# Editing a nanobody against a Pseudomonas LytR/AlgR family regulator

The target is a LytR/AlgR family response regulator transcription factor from Pseudomonas, possibly a single domain of it.

Target sequence: MRQTFQGIPVEQITHFVAEDKYVIAYYADGFLLLRDTIRELETEFSDEFIRTHRKALVRRSLISMFKRRPDDTQAGEVLLLGTENWIPVSRSHSAQIKSAMGA

Starting nanobody (VHH, 123 residues): QVQLVESGGGLVQAGGSLRLSCAASGSIFSRNIMGWYRQAPGKERELVAAIASNGSTDYADSVKGRFTISRDNAKNTVYLQMNSLKPEDTAVYYCNFRELPPRPADFDSPDYWGKGTPVTVSS

Computed backbone of the complex, before any changes:
Amino acid sequence: MRQTFQGIPVEQITHFVAEDKYVIAYYADGFLLLRDTIRELETEFSDEFIRTHRKALVRRSLISMFKRRPDDTQAGEVLLLGTENWIPVSRSHSAQIKSAMGA
Amino acid sequence: QVQLVESGGGLVQAGGSLRLSCAASGSIFSRNIMGWYRQAPGKERELVAAIASNGSTDYADSVKGRFTISRDNAKNTVYLQMNSLKPEDTAVYYCNFRELPPRPADFDSPDYWGKGTPVTVSS
């Protein structure tokens, strides 16, 4: 399991988002471009991160609030604690995310 | 809205050099990726080089060691220095701009494309 991405400690990364040919790793002071897939990152870091969407993987410890989408009550968004980011949660991942928050 | 203006293309002999420029104007989001793609006749558009606002770069294998991408964030301008040009580098070169907002709510970050600048490398 990797300890850093391009010199940035994994602990600083809040979420990963797939964008075309890259996966973007976000942290408080910036971002990194990765060649990894969301699936590869989910497998490697399953203890620290959880899948919310086919394009998004978020740090488990930062999940705080779940908000239903006005146009699709089966989907939603989660707020990542200590950020201003609401990350989409797809219909197929909603139960997993709600279960993770209930613990 | 982002507008892209490319310059620097043209005709050059094999072994020569060209420098492409692309200036972005409009509503420039600070977290972004700028890059160059090319399309030769009968081929799909392919990535040549990209540079993110944090300085990270990516190059196609076919141009590594010959091409250098750089950017001037104050001018919102990306440059592609093309050295040791080969006839297979002949293509229309397109500037690309992609915003990377912190909240990817829709996962549909808009791409912006230049009109393209032709590069011809003669043998």

The site lies largely on β-strands, where target V17, Y22, I24, F31 and L33 offer nonpolar surface beside the charged E19, D20 and R35. All structures and binding outcomes here are computed, and none is measured. Numbering is sequential along each chain, and residues belong to the binder unless marked as the target's. Each mutant is made from and compared with the parent, the best design so far, which changes only where stated.

## 1. R31I and I33V

In CDR1, R31 rests on target F31, and I33 on target Y22 and L33. The R31I/I33V mutant is predicted to bind less strongly than the parent. It has no reliable pose, so contacts cannot explain the loss.

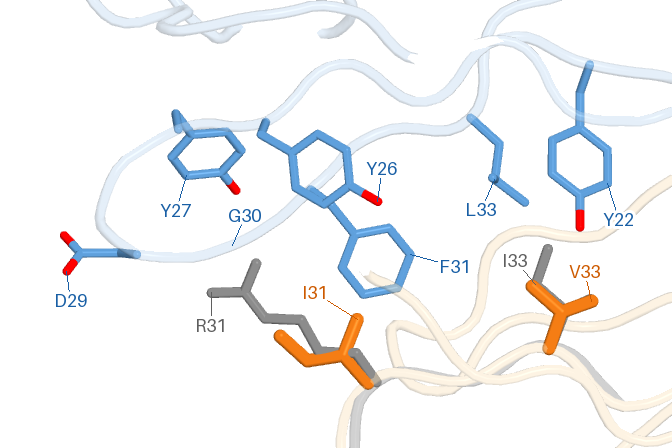
R31I and I33V near target Y22, F31 and L33, with old side chains gray, new ones orange and target residues blue. Each close-up shows one of several predicted models, with close polar atoms joined by dashes; some don't hold up in repeat predictions, and the text doesn't count them.

## 2. N32L and R98N

N32 grazes target F31, while R98 in CDR3 forms salt bridges with target E19 and D20. Should N32L and R98N be adopted, the target is expected to be held more weakly. The pose is uncertain, but losing a positive charge beside two acids is a plausible cost.

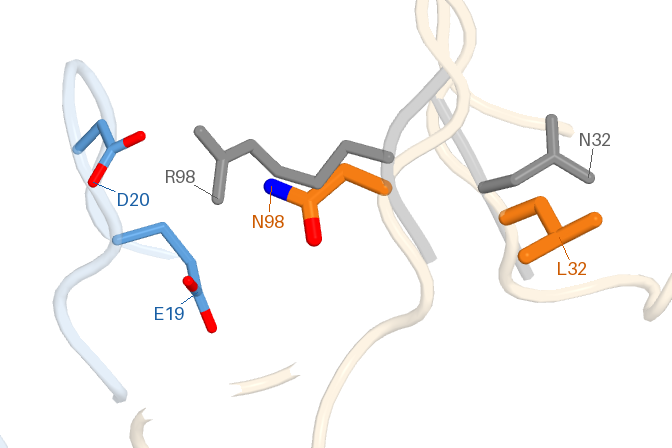
R98N and N32L with target E19 and D20.

## 3. I33T and N54D

I33 contacts target Y22 and L33, and N54 in CDR2 hydrogen-bonds to the backbone of target F31. When I33T and N54D are introduced, predicted binding is weakened. No dependable pose emerges, though added polarity may suit this nonpolar patch poorly.

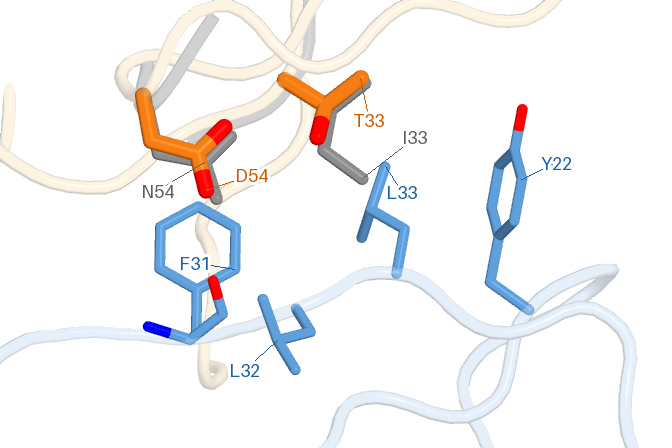
N54D and I33T, laid onto the parent's pose, near target Y22, F31 and L33.

## 4. N54I and S56H

N54 bonds to the backbone of target F31, and S56 lightly touches target Q6. The modelled effect of N54I with S56H is to weaken binding. The binder's placement is unresolved, but isoleucine's inability to form a side-chain hydrogen bond may contribute.

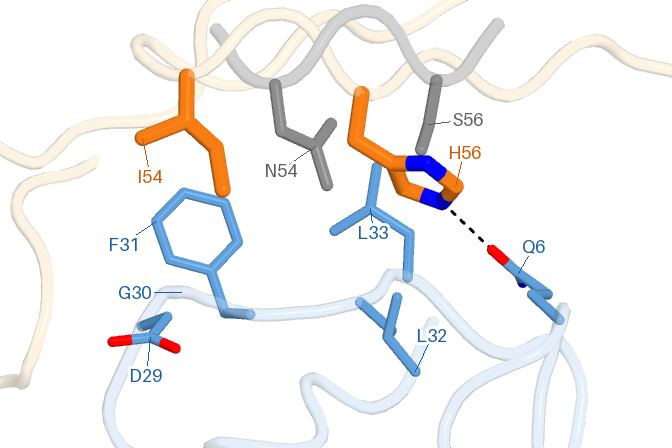
S56H and N54I near target Q6, F31 and L33.

## 5. I33V and P104Y

I33 lies against target Y22 and L33, and P104 in CDR3 against target I87. The I33V/P104Y mutant is computed to be affinity-enhancing and becomes the parent. V33 keeps both contacts, while Y104 meets target V17 and P88 and hydrogen-bonds to target E19 and Y26. A ring bearing a hydroxyl probably suits this mixed surface, although neither edit is tested alone.

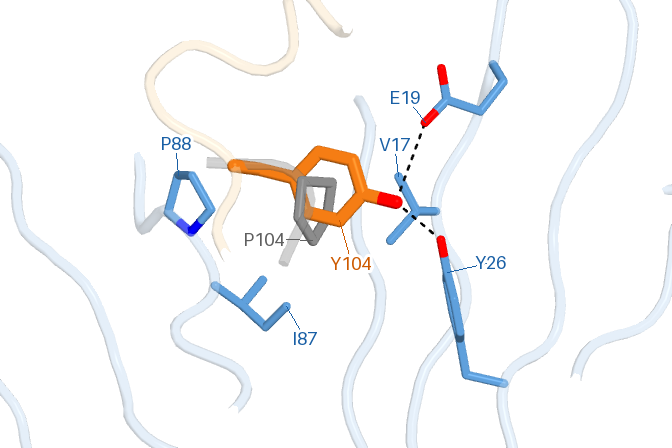
P104Y among target V17, E19, Y26, I87 and P88.

## 6. R31Q and V33F

R31 contacts target Y26 and F31, and V33 contacts target Y22 and L33. In the model, the R31Q/V33F mutant seems to bind less strongly. Q31 retains only target F31, F33 retains only target L33, and S56 loses its hydrogen bonds. The larger ring may displace the neighboring CDR2.

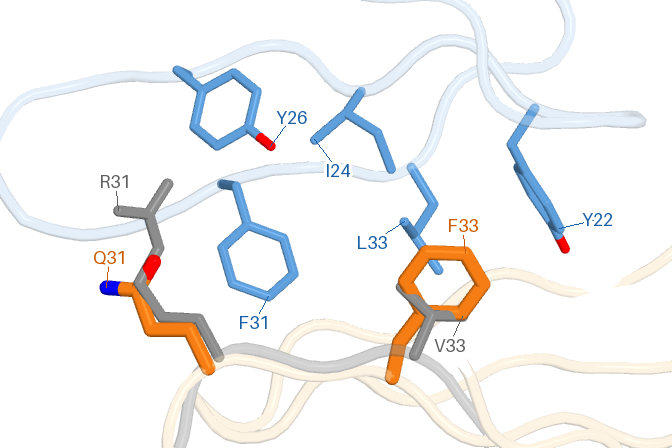
V33F and R31Q near target Y22, Y26, F31 and L33.

## 7. D58E and S109R

D58 touches target L33 and pairs with target R35, while S109 hydrogen-bonds to target E19. With D58E and S109R, the target is expected to be held about equally tightly, so the parent stays. E58 lies along target L33, L34 and R35 without the salt bridge, and R109 finds no stable partner. Added packing may offset the lost polar contacts.

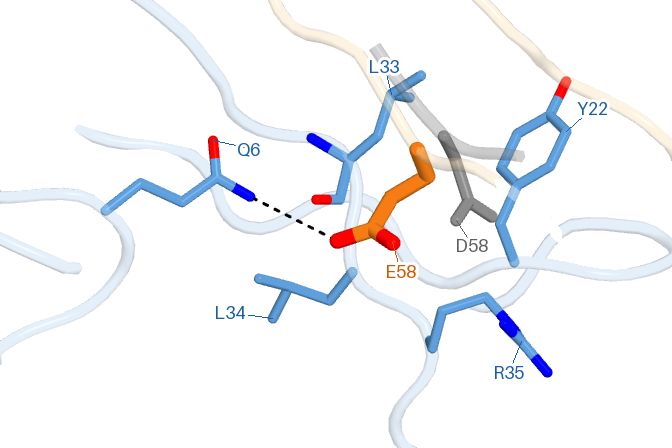
D58E beside target L33, L34 and R35.

## 8. V33Y and R98M

V33 sits on target Y22 and L33, and R98 pairs with target E19. When V33Y and R98M enter the parent, predicted binding is greatly weakened. Without a trustworthy pose, crowding at position 33 and loss of charge at 98 remain only possible causes.

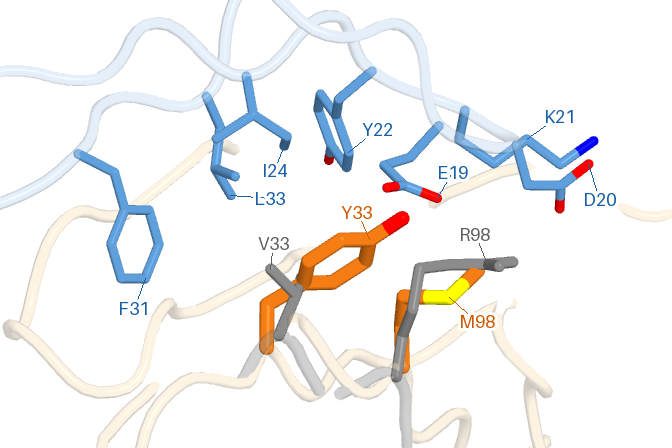
V33Y and R98M near target E19, Y22 and L33.

## 9. A50P and A105R

A50 in CDR2 touches target Y22, while A105 in CDR3 has no lasting contact. The computed effect of A50P with A105R is to strengthen binding, and both are carried forward. P50 reaches target L33 as well as Y22, and R105 forms a salt bridge with target E77. These gains presumably outweigh packing lost elsewhere in CDR2.

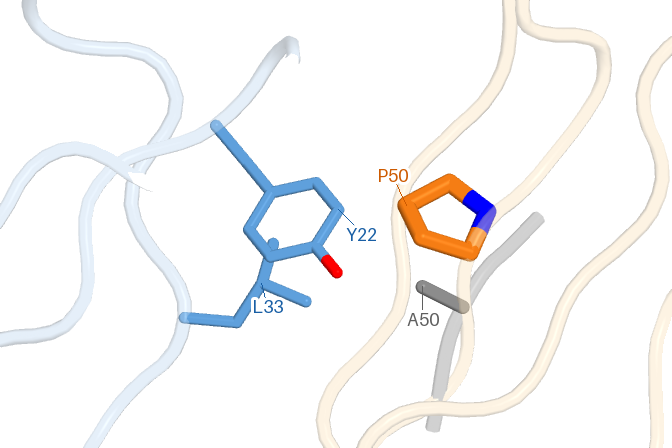
A50P beside target Y22 and L33.

## 10. N32W and R98Y

N32 skims target F31, and R98 pairs with target E19. The N32W/R98Y mutant is predicted to be strongly affinity-reducing. W32 makes no consistent contact. Y98 touches target E19 and hydrogen-bonds to target Y22, but a neutral ring apparently cannot replace the salt bridge. Hydrogen bonds from Y37 and Y104 to the target's acids also disappear.

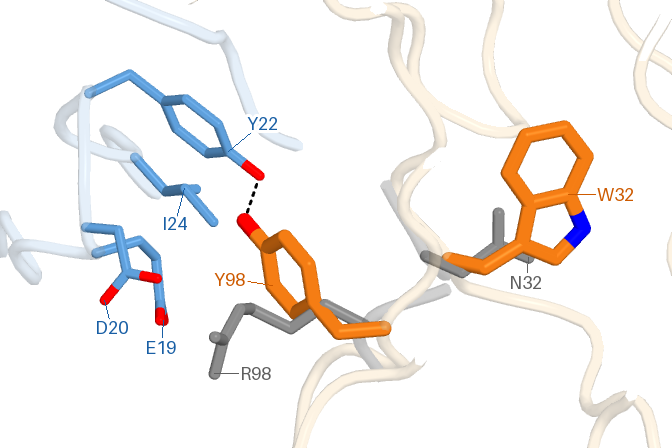
R98Y and N32W with target E19, D20 and Y22.

## 11. L100P and Y104L

L100 contacts target E19, I24 and F31, while Y104 engages target V17, E19, Y26 and P88. The L100P/Y104L mutant is predicted to bind less strongly. P100 keeps target I24 and F31, but L104 only brushes target W86. Losing the tyrosine's reach and hydrogen bonds is a likely contributor.

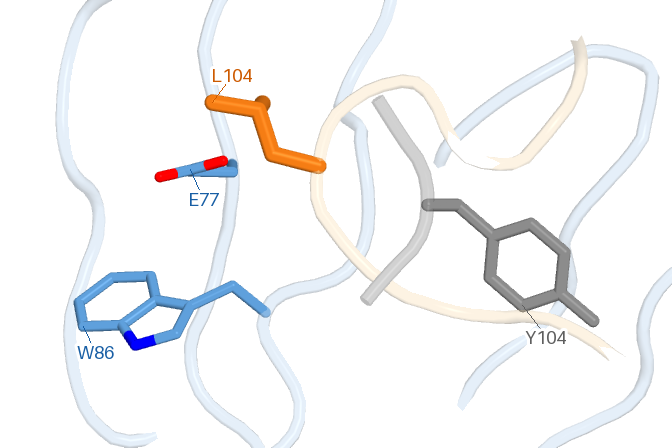
Y104L near target E77 and W86, with the parent laid onto the new pose.

## 12. R31H and L100K

R31 and L100 both rest on target F31, and L100 also meets target E19 and I24. Should R31H and L100K be adopted, a weaker hold is predicted. Both new residues keep target F31, and K100 gains a salt bridge to target E19 but leaves target I24. The charge may not repay the lost packing and Y104's lost bond to that acid.

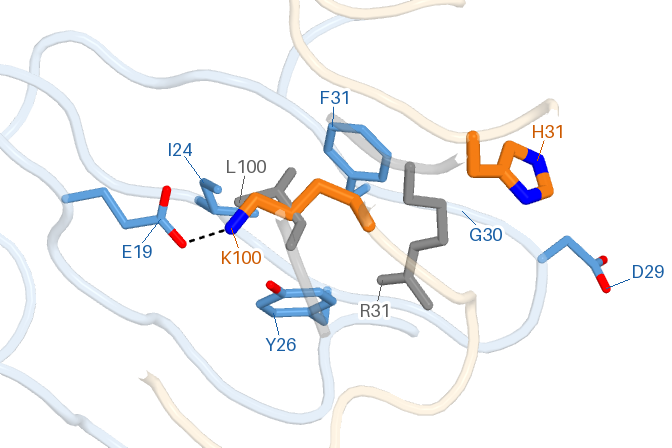
L100K and R31H near target E19, I24 and F31.

## 13. N54T and F107L

N54 bonds to the backbone of target F31, and F107 sits among target V17, H53, K55, A56 and P88. When N54T and F107L are introduced, modelled binding improves, giving a new parent. Both residues preserve these contacts, and the L107 backbone adds a hydrogen bond to target K55. The smaller leucine may let CDR3 settle closer, though extra packing by V33, A52 and S56 could also help.

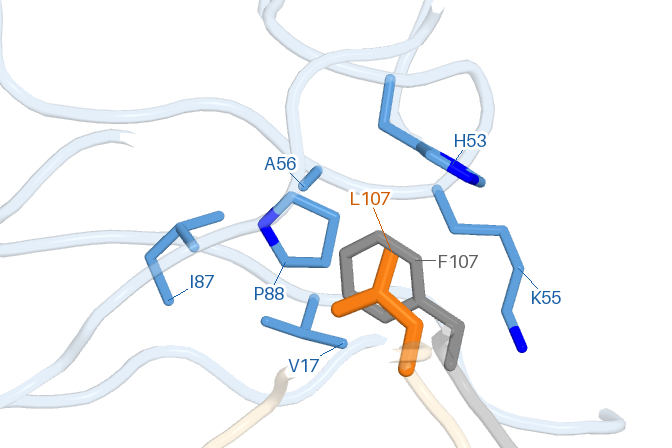
F107L among target V17, H53, K55, A56 and P88.

## 14. S56N and D106P

S56 touches target L32 and hydrogen-bonds to target Q6 and the target L33 backbone, while D106 pairs with target R69. The predicted effect of S56N with D106P is to weaken binding. N56 keeps both bonds, and P106 trades the salt bridge for packing against target V17, I87 and P88. T54 and Y104 each lose a hydrogen bond, suggesting that both loops shift.

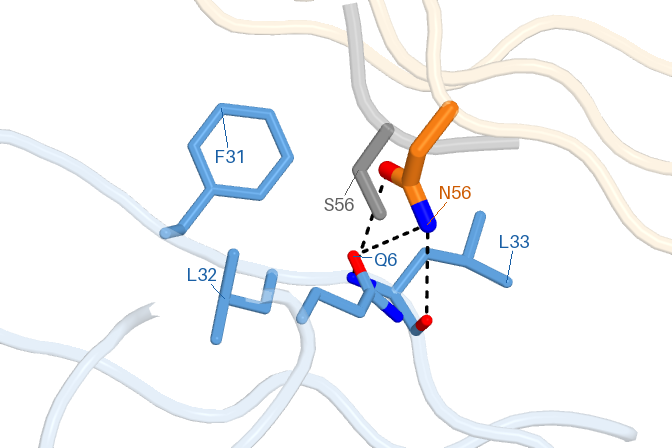
S56N beside target Q6, L32 and L33.

## 15. S56T and L100F

S56 bonds to target Q6 and L33, and L100 lies on target I24 and F31. The S56T/L100F mutant is computed to be affinity-reducing. T56 makes only glancing contacts, and F100 meets target E19 and I24 but leaves target F31. Either position may lack room for the added bulk.

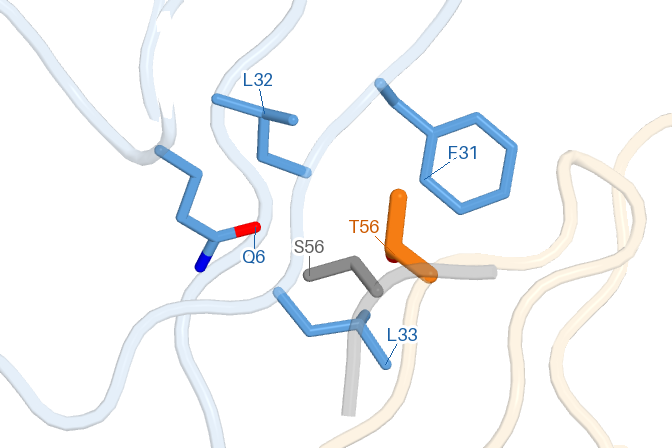
S56T beside target Q6, F31, L32 and L33.

## 16. S53T and R98P

S53 scarcely reaches target F31, while R98 in this parent touches target E19 and hydrogen-bonds to target Y22. The S53T/R98P mutant is predicted to bind far less strongly. Its pose is unreliable, but proline removes the positive charge and may distort the base of CDR3.

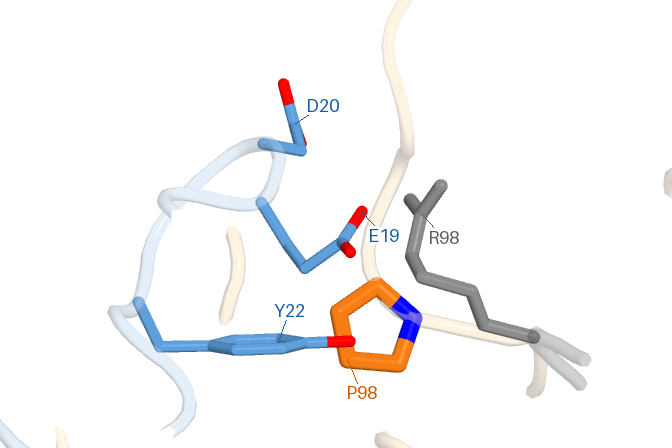
R98P, laid onto the parent's pose, near target E19, D20 and Y22.

## 17. D58T and S109F

D58 forms a salt bridge with target R35, and S109 hydrogen-bonds to target E19. With D58T and S109F, the target is expected to be held more tightly, and both edits are kept. T58 rests on target L33 and R35, and F109 on target V17. Target R35 also gains a bond to the Y59 backbone and no longer lies near the like-charged K64. Together these changes plausibly outweigh the polar contacts given up.

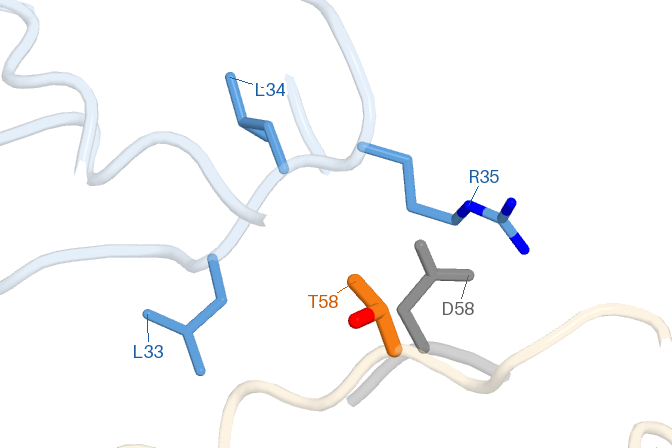
D58T beside target L33, L34 and R35.

## 18. R31I and R98E

R31 contacts target G30 and F31 and bonds to the backbone of target A28, while R98 pairs with target E19. When R31I and R98E are introduced, predicted binding falls sharply. I31 keeps only target F31. E98 hydrogen-bonds to target Y22 but places a negative charge beside target E19, which probably repels it.

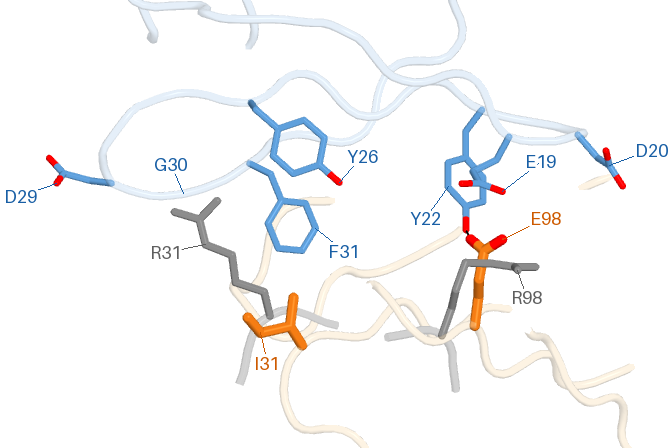
R31I and R98E near target E19, Y22, G30 and F31.

## Final design and target preferences

The best design is mutant 17, which carries I33V, A50P, N54T, D58T, P104Y, A105R, F107L and S109F. It is predicted to bind far better than the start, with a confidently modelled interface.

Final sequence: QVQLVESGGGLVQAGGSLRLSCAASGSIFSRNVMGWYRQAPGKERELVAPIASTGSTTYADSVKGRFTISRDNAKNTVYLQMNSLKPEDTAVYYCNFRELPPRYRDLDFPDYWGKGTPVTVSS

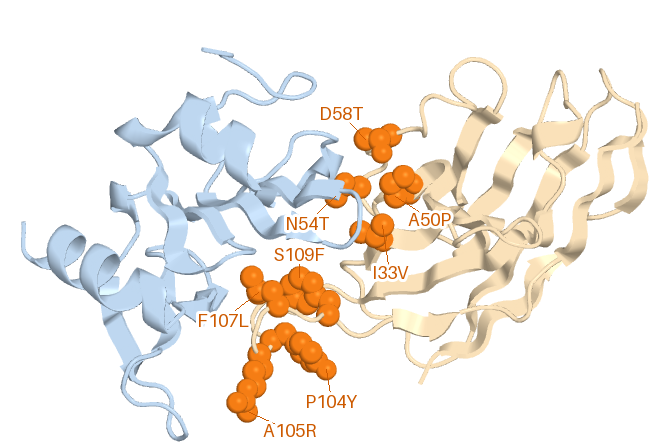
The final complex, with the target pale blue, the binder pale orange and side chains that differ from the start as orange spheres.

The predictions favor compact side chains (V33, P50, T54 and T58) over target Y22, F31 and L33, with T54 and S56 hydrogen-bonding to the target's strand backbone and R31 alongside. In CDR3, they favor a positive R98 facing target E19, an aliphatic L100 on target I24 and F31, and nonpolar L107 and F109 on target V17. Tyrosine at 104 accompanies a gain, although its early contacts do not persist in the final model. Salt bridges complete the interface, including D61 to target R35, R105 now to target D71, and D106 to target R69.

Because the edits come in pairs, preferences at single positions remain inferences. The predictions most clearly disfavor replacing R98, a change shared by every large loss. They also argue against replacing R31 or L100, enlarging S56, or placing an aromatic or polar side chain at binder position 33.